The target is a bacterial transposase of the IS111A/IS1328/IS1533 family.

Target sequence: MASFLGIDVSSLSLDAAVRPQGIKMHLSNDPTGFEALLESLRKLSIKRVLLEATGGYERDVMRFLQDAGYKVIRVNPRRARSFADSLGIKAKTDAIDAEVLAHYAEVIPDQPSLRISPERALLRELLQQRDRLVQQRDDDLRRLKQVQSTAVANYLNANLKHFKAQIKLVEREIEQQTAMLNDERVTQLIKVKGIGMVTAGKLVALLPELGRVESREIASLVGVAPFNHDSGKFMGKRSISGGRFAVRRSLYMACLVAMRYNPALKARYQSLRERGKLPKVAIVACMRTFIVRLNAMLRTGTSWLDLVLPQPESTT

Starting minibinder sequence: MSEAMKQVLANIDRTLGFMDRAAIEMEQGPGGDRMRELQEEMAMLERKLDALDEEYDETYHRE

Predicted structure:
């Protein structure tokens, strides 16, 4: 008999609900609460656990349950709210209770759920910090171009110096932690021109499916579909399903570099340009090829340079 | 890779970061003018990268 667990996570507590049994629990958001939760689940056949992203408070319990063998799905708050609305439940606040999340766990289609080791969770946190620092640097670079006051420019330049230094430090930690994973995929990835140690770390931490799923599936997860003409320059609304923004940006940049050094990718780009495609269209097509080849390289253990370039897509 | 090409690649990366932010803002409200400006900047940078690549190939006869 399949049961479904929903967890409403806060900074200090967990509210858990189990369908169809109607079991409810209020527990601490710490190892003591996690153990109590696990004990309560021992006699149940939990098919899926679903929790809402809460800005990081959910990471520890999610990891704990994944390590215990449960299939844990994390959804964004907007999707959880949309589901509650579809049931006619009018929320008094933005919060979605555990019973709604348990119901969502019951009806949501099966999805792959990969475990996140503590080492990969640390790497994800470092990558997020790097991204925040890069964003702050880029924001201040833009402000510096607009500023007329010498005093304000001096404050902005001091900030830029600080951000650049912090980015270097975080990147060194990312490189160390990526190497310490001893993930064979990292060794293969860094041989590809355009993929350095930071990018390889991002790929294995944020796209663990790479090299472990079929080509169609990996393209869908990144959100580079053959029919989405604008996928490489405009993401649009949340209706674009399954994609991962941070990974897509890094893969786009890696692809741009790889196109200059890999003869097969360069030839594909040139062929599309000769057919009259705009640079953007040609780059997006090459990005699809790049992602599929990376996946194939990792799945088969074949060298990046030994892979035969797939035939161009017929969707001209 | 030339320093000019490295700078264009850095500008592309930065512009993609701004576009990611602009896309989120459009989901939460009006943001179309900023996204359009960023798309124009990307198109210019992509053409500049393409031109630098052609100039490099002509100079060094790499093919």
């Amino acid at each position: 008999m399949a049961s479904f667990l929903g967890i409403d996570v806060s900074s200090l507590s967990l509210d858990a609900a189990v369908r169809p049994q109607g079991i409810k629990m209020h527990l601490s958001n710490d190892p003591t609460g996690f153990e109590a939760l696990l004990e309560s689940l021992r006699k149940l056949s939990i098919k899926r656990v679903l929790l809402e992203a809460t800005g990081g408070y959910e990471r520890d319990v999610m990891r704990f349950l994944q390590d215990a063998g449960y299939k844990v799905i994390r959804v964004n708050p907007r999707r959880a709210r949309s589901f509650a609305d579809s049931l006619g439940i009018k929320a008094k606040t933005d919060a979605i209770d555990a019973e709604v999340l348990a119901h969502y766990a019951e009806v949501i289609p099966d999805q792959p759920s990969l475990r996140i080791s503590p080492e990969r969770a640390l790497l994800r946190e470092l990558l997020q910090q790097r991204d925040r620092l890069v964003q702050q640097r880029d924001d201040d670079l833009r402000r510096l171009k607009q500023v007329q006051s010498t005093a304000v420019a001096n404050y902005l330049n001091a900030n830029l110096k600080h951000f650049k230094a912090q980015i270097k430090l975080v990147e060194r930690e990312i490189e160390q932690q990526t190497a310490m994973l001893n993930d064979e995929r990292v060794t293969q990835l860094i041989k590809v021109k355009g993929i350095g140690m930071v990018t390889a770390g991002k790929l294995v931490a944020l796209l663990p499916e790479l090299g472990r799923v079929e080509s169609r599936e990996i393209a869908s997860l990144v959100g580079v579909a053959p029919f989405n003409h604008d996928s490489g320059k405009f993401m649009g609304k949340r209706s674009i399903s399954g994609g991962r923004f941070a990974v897509r940006r890094s893969l786009y940049m890696a692809c741009l570099v790889a196109m200059r050094y890999n003869p097969a990718l360069k030839a594909r780009y040139q062929s599309l340009r000769e057919r009259g495609k705009l640079p953007k269209v040609a780059i997006v097509a090459c990005m699809r090829t790049f992602i599929v080849r990376l996946n194939a390289m990792l799945r088969t253990g074949t060298s990046w340079l030994d892979l035969v370039l797939p035939q161009p897509e017929s969707t001209t | 890779m030339s320093e000019a090409m490295k700078q264009v690649l850095a500008n592309i990366d930065r512009t993609l970061g701004f576009m990611d932010r602009a896309a989120i803002e459009m989901e939460q409200g009006p943001g179309g003018d900023r996204m359009r400006e960023l798309q124009e900047e990307m198109a210019m940078l992509e053409r500049k990268l393409d031109a630098l690549d052609e100039e490099y190939d002509e100079t060094y006869h790499r093919e």

Every structure and outcome here is computed, with a prediction model's rating of the interface standing in for laboratory measurement.

The first candidate carries Glu54Arg, in the binder's second helix, and is predicted to bind more tightly than the starting design. Glu54 has no steady partner, while the arginine lies near the target's Arg273, a pairing of like charges that does not explain the gain. Elsewhere, binder Ile24 and Leu49 pick up hydrophobic contacts with target Phe245 and Leu256, respectively, which may help, although other contacts lapse. This candidate becomes the baseline, the design on which further replacements are made.

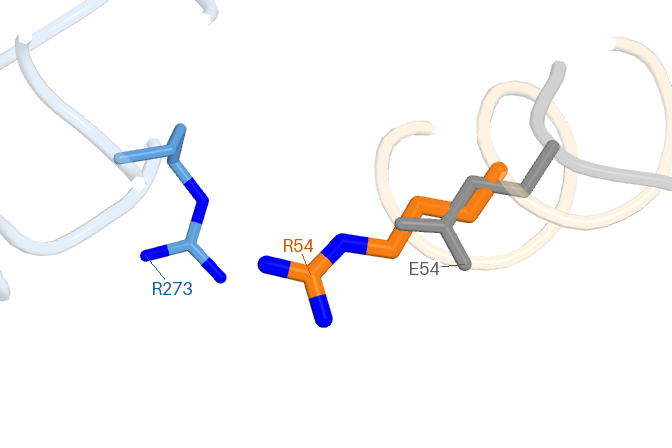
Glu54Arg beside target Arg273, with the old side chain in gray, the new one in orange and the target in blue. These views use one predicted model apiece and draw its polar contacts as dashes; the text counts only contacts that most of the models share.

With Tyr56Phe, also in the second helix, the modelled interface improves. The tyrosine only grazes target Arg260, whereas the phenylalanine settles against target Leu256, Met259 and Ile283 as the binder shifts position. Removing the hydroxyl plausibly suits the ring to this nonpolar patch. In the new pose, binder Asp50 forms a salt bridge with target Lys280, and binder Glu46 loses its contacts. Phe56 is kept.

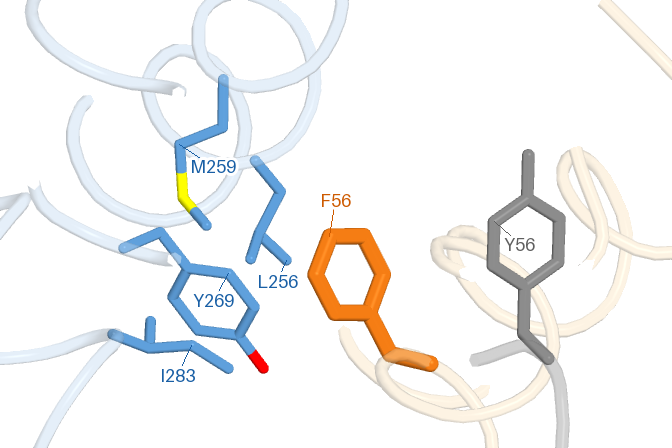
Tyr56Phe among target Leu256, Met259, Tyr269 and Ile283, with the old binder overlaid on the new pose.

Glu46Lys, on the same helix, is far inferior by the score. Glu46 has no steady contact in the baseline, and the lysine variant cannot be placed reliably on the target, so no particular broken contact explains the drop. Before the shift, however, Glu46 touched target Lys280, which suggests that reversing its charge introduces repulsion. The baseline stands.

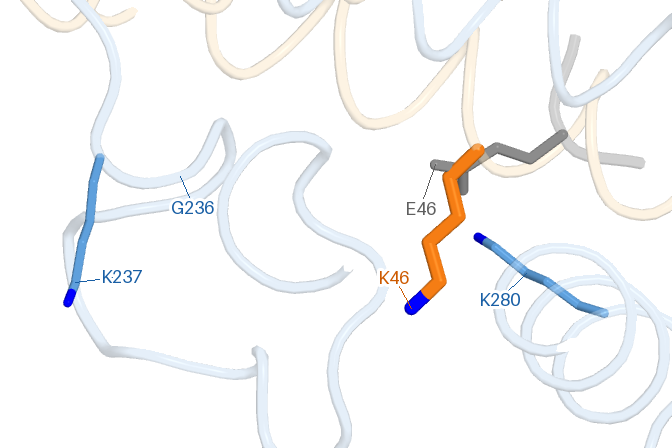
Glu46Lys with target Gly236, Lys237 and Lys280.

For Arg14Ser + Asp20Asn, both in the first helix, the predicted effect is strongly negative. In the baseline, Arg14 rests against target Leu141 and pairs with target Asp138, while Asp20 touches target Phe245 and pairs with target Arg248. Neutral side chains cannot make either salt bridge, and serine offers little surface for packing. The candidate has no trustworthy pose, and the blame cannot be divided between its replacements. Neither is kept.

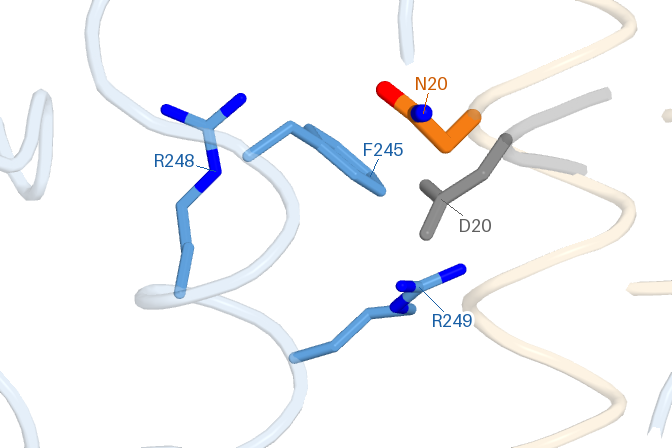
Asp20Asn with target Phe245, Arg248 and Arg249.

Leu16Trp + Gly17Asp + Met42Trp + Asp53Trp alters both helices, and the modelled interface deteriorates sharply. Beforehand, binder Leu16 lies against target Arg249 and Tyr252, and binder Asp53 hydrogen-bonds to that tyrosine while touching target Lys280 and Ile283. The binder's Gly17 and Met42 make little or no contact. Tryptophans at 16 and 53 may crowd an already occupied surface, but with simultaneous changes and no dependable placement, that remains a guess. The candidate is dropped.

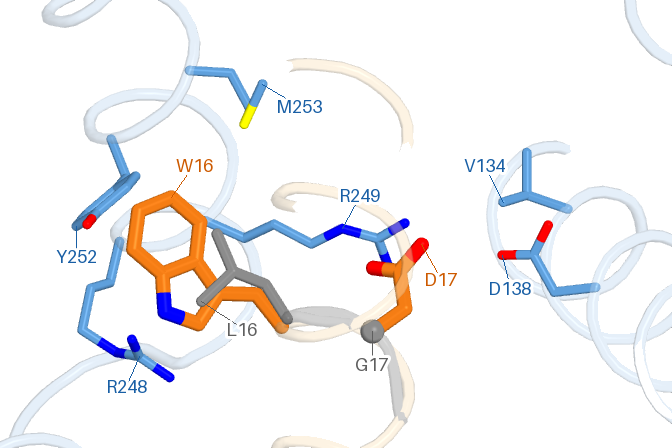
Leu16Trp + Gly17Asp overlaid on the earlier pose, with target residues including Asp138, Arg249, Tyr252 and Met253.

The candidate Asp20Trp + Glu46Phe, with a replacement in each helix, is predicted to bind much more weakly. Asp20 gives up its salt bridge to target Arg248, while Glu46 has no steady contact to lose; where the new rings would sit is uncertain. Both replacements remove negative charge near a target surface rich in arginine and lysine, so poorer charge matching is a reasonable inference, as is excess bulk. Both acids stay in the baseline.

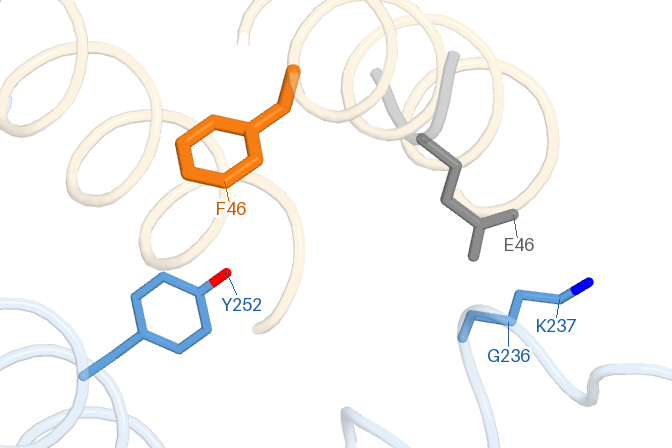
Glu46Phe superimposed on the earlier pose, with target Gly236, Lys237 and Tyr252.

His61Phe, near the end of the second helix, is superior by the score. Histidine only brushes target Tyr269, but phenylalanine lies against both that residue and target Arg273. A nonpolar aromatic ring can pack well with a tyrosine ring and the long side chain of arginine. No other contacts change, making this local packing the likely cause. Phe61 joins the baseline.

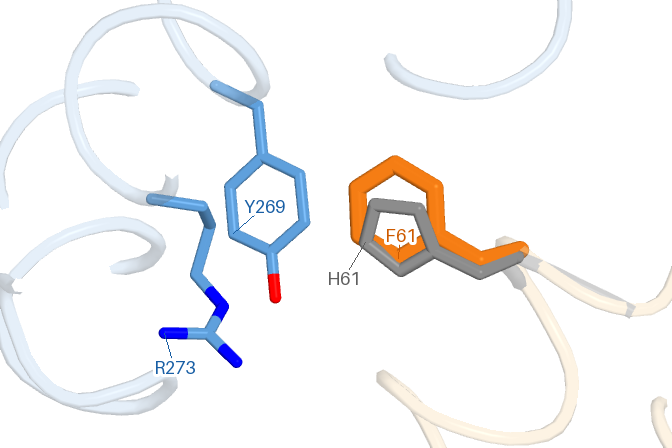
His61Phe beside target Tyr269 and Arg273.

Arg14Ile + Glu46Lys, spanning the two helices, has a large negative predicted effect. Arg14 had been salt-bridged to target Asp138, and Glu46 had faint contact with target Phe234; the new side chains cannot be located with confidence. Because Glu46Lys was very damaging alone on an earlier baseline, it could account for the whole result, which therefore says little about isoleucine at 14. The pair is discarded.

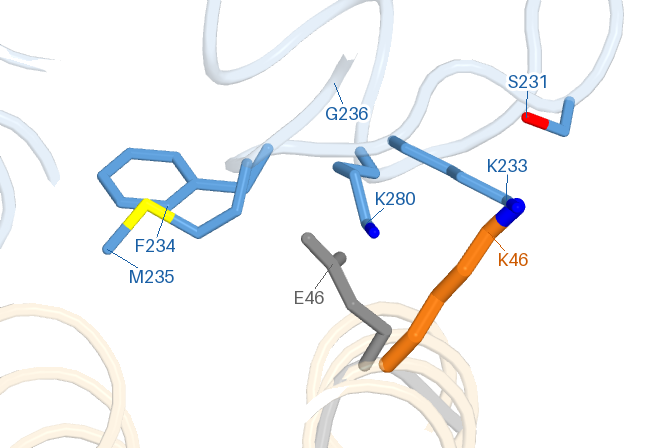
Glu46Lys overlaid on the earlier pose, with target residues including Lys233, Phe234 and Lys280.

The modelled interface improves with Asp53Leu + Asp57Glu, a turn apart on the second helix. Leu53 forfeits the aspartate's hydrogen bond to target Tyr252 but still meets target Lys280 and Ile283, whose hydrocarbon portions should suit leucine. Glu57 preserves the hydrogen bond to target Tyr269 and the salt bridge to target Arg273, and now also leans on that tyrosine. Either a better hydrophobic match or the longer acid's reach could be responsible. Both are carried forward.

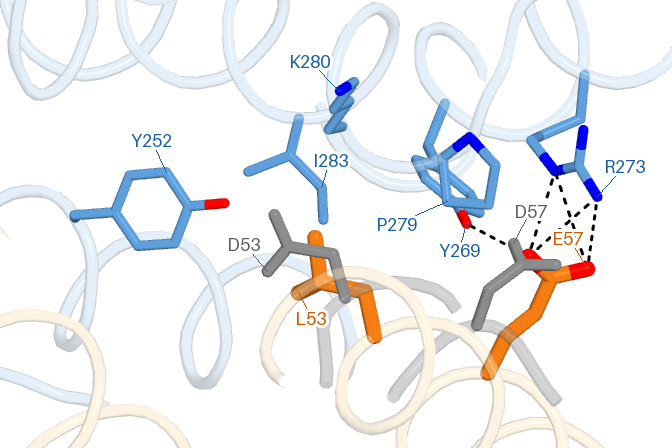
Asp53Leu + Asp57Glu among target Tyr252, Tyr269, Arg273, Pro279, Lys280 and Ile283.

Glu27Leu + Leu53Tyr is inferior by the score. On the first helix, Glu27 scarcely reaches the target, whereas Leu27 contacts target Phe234, Ile240 and Phe245. On the second, Tyr53 restores a hydrogen bond to target Tyr252 and still touches target Lys280 and Ile283. Binder Met5 does lose contact with target Arg260, but overall the contacts do not explain the decline: a design can touch more and still fare worse. The baseline retains Glu27 and Leu53.

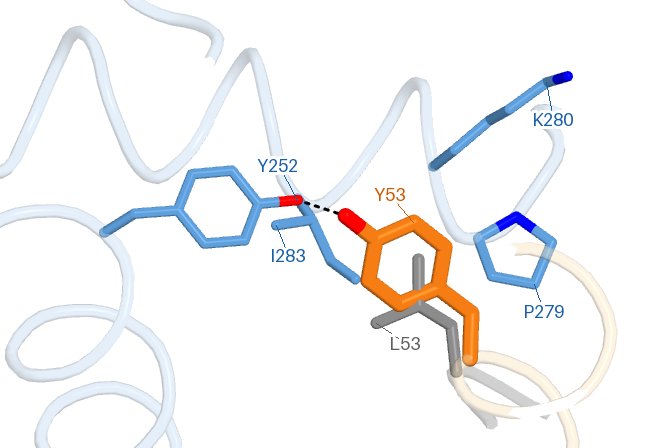
Leu53Tyr with target Tyr252, Pro279, Lys280 and Ile283.

Ala23Arg + Phe56Leu leaves predicted binding about the same. Ala23, in the first helix, skims target Phe245, and the arginine ends up near the similarly charged target Arg248. Leu56 maintains the phenylalanine's contact with target Leu256, suggesting that a nonaromatic hydrophobic residue can serve there, though opposing effects of the two replacements could cancel. Neither is adopted.

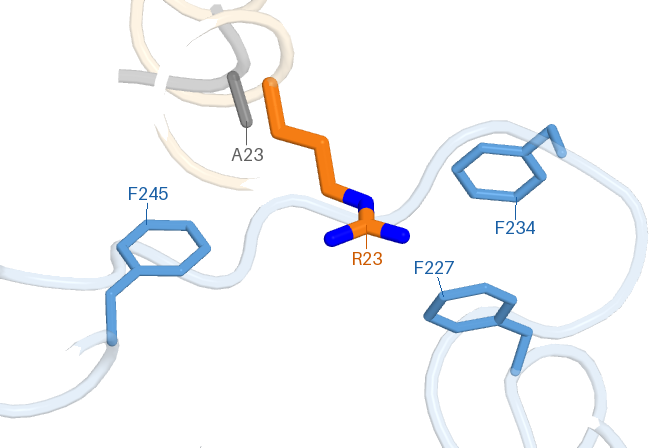
Ala23Arg with target Phe227, Phe234 and Phe245.

Arg14Met, in the first helix, is roughly level with the baseline by the score. Methionine keeps the packing against target Asp138 and Leu141, while shedding both the salt bridge to Asp138 and a potential repulsion from target Arg137. The salt bridge thus seems dispensable when a long side chain preserves the packing, perhaps because the two electrostatic changes offset each other. Arg14 remains.

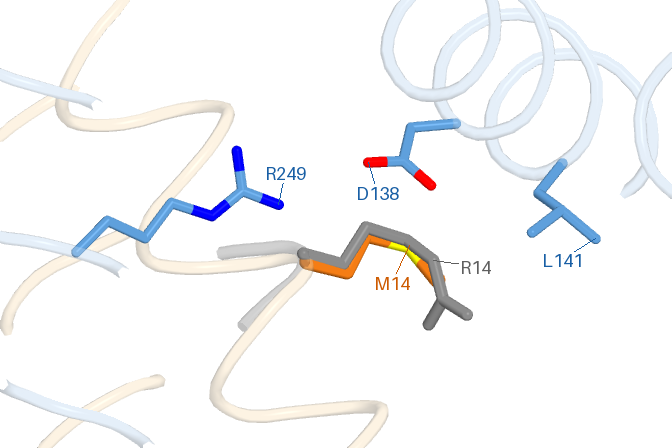
Arg14Met with target Asp138, Leu141 and Arg249.

At the neighboring position, the predicted effect of Asp13Tyr is about neutral. Aspartate forms a salt bridge with target Arg249 and touches target Met253; tyrosine lies against both. Added packing may compensate for the missing charge pair. The baseline is unchanged.

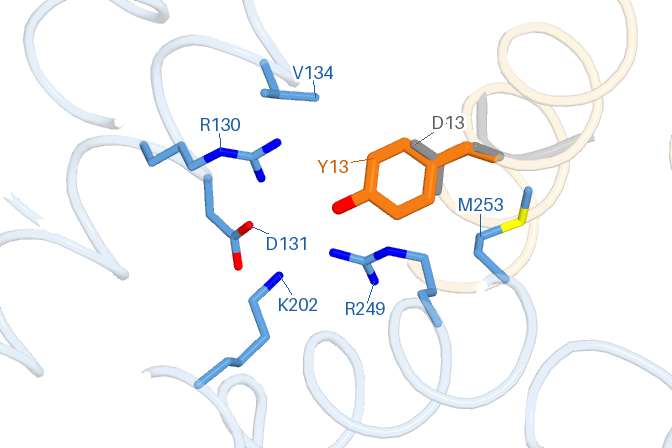
Asp13Tyr with target residues including Val134, Arg249 and Met253.

Ala10Phe + Asn11Asp + Asp13Glu + Tyr60Leu is predicted to bind more tightly. In the first helix, Phe10 reaches target Arg137 and Leu141, where alanine had no steady partner. Position 11 makes no lasting contact before or after, and Glu13 rests on target Arg249 and Met253 without the former salt bridge. In the second helix, Leu60 loses the tyrosine's hydrogen bond to the backbone of target Met259 but stays against target Met259, Arg260 and Lys266. The new packing by Phe10 is an appealing explanation, although no candidate isolates it. All four replacements are kept.

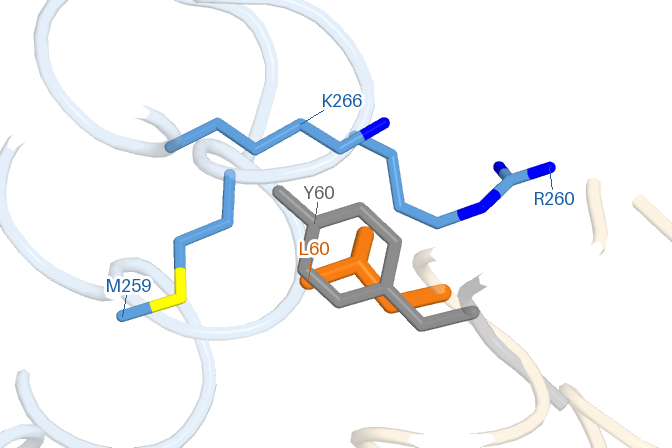
Tyr60Leu with target Met259, Arg260 and Lys266.

That candidate is the best overall, far superior to the start by the score and with a confidently modelled interface. It carries Ala10Phe + Asn11Asp + Asp13Glu + Asp53Leu + Glu54Arg + Tyr56Phe + Asp57Glu + Tyr60Leu + His61Phe.

Final sequence: MSEAMKQVLFDIERTLGFMDRAAIEMEQGPGGDRMRELQEEMAMLERKLDALLREFEETLFRE

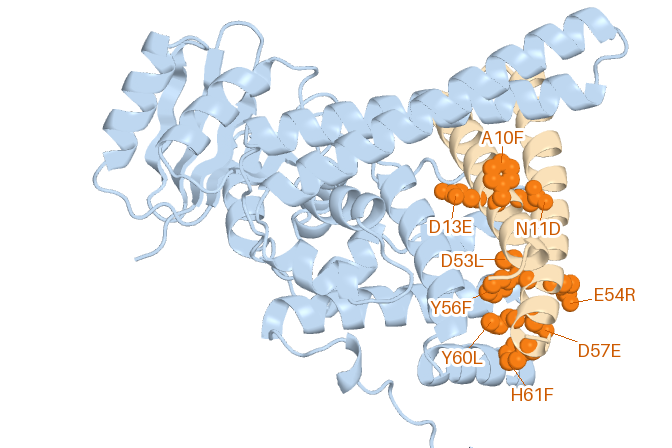
The whole final complex, with the target in pale blue, the binder in pale orange and side chains that differ from the start as orange spheres.

Against this target, the predictions favor a largely hydrophobic face toward the end of the binder's second helix. The clearest evidence is for Phe56 against target Leu256 and Met259, where leucine may also serve, and Phe61 against target Tyr269. Binder Leu53 and Leu60 extend that face, and Glu57 engages target Tyr269 and Arg273, though these three were tested only in combinations. Binder Arg54 is favored for reasons its own contacts leave unclear.

On the first helix, the favored design sets Leu9, Ile12 and Leu16 against the target's Tyr252, Met253 and Leu256 patch, Phe10 against target Leu141, Phe18 against target Arg142, and Arg21 opposite target Asp139. Binder positions 13 and 14 appear to tolerate other side chains that preserve their packing.

The predictions also favor retaining the binder's Asp20 and Glu46, which finish paired with target Arg249 and Lys280. Every candidate that changes either fares much worse, although only Glu46Lys was tested alone. They argue against lysine at 46, against introducing several bulky residues at once, and against assuming that an extra hydrogen bond or contact makes a better design.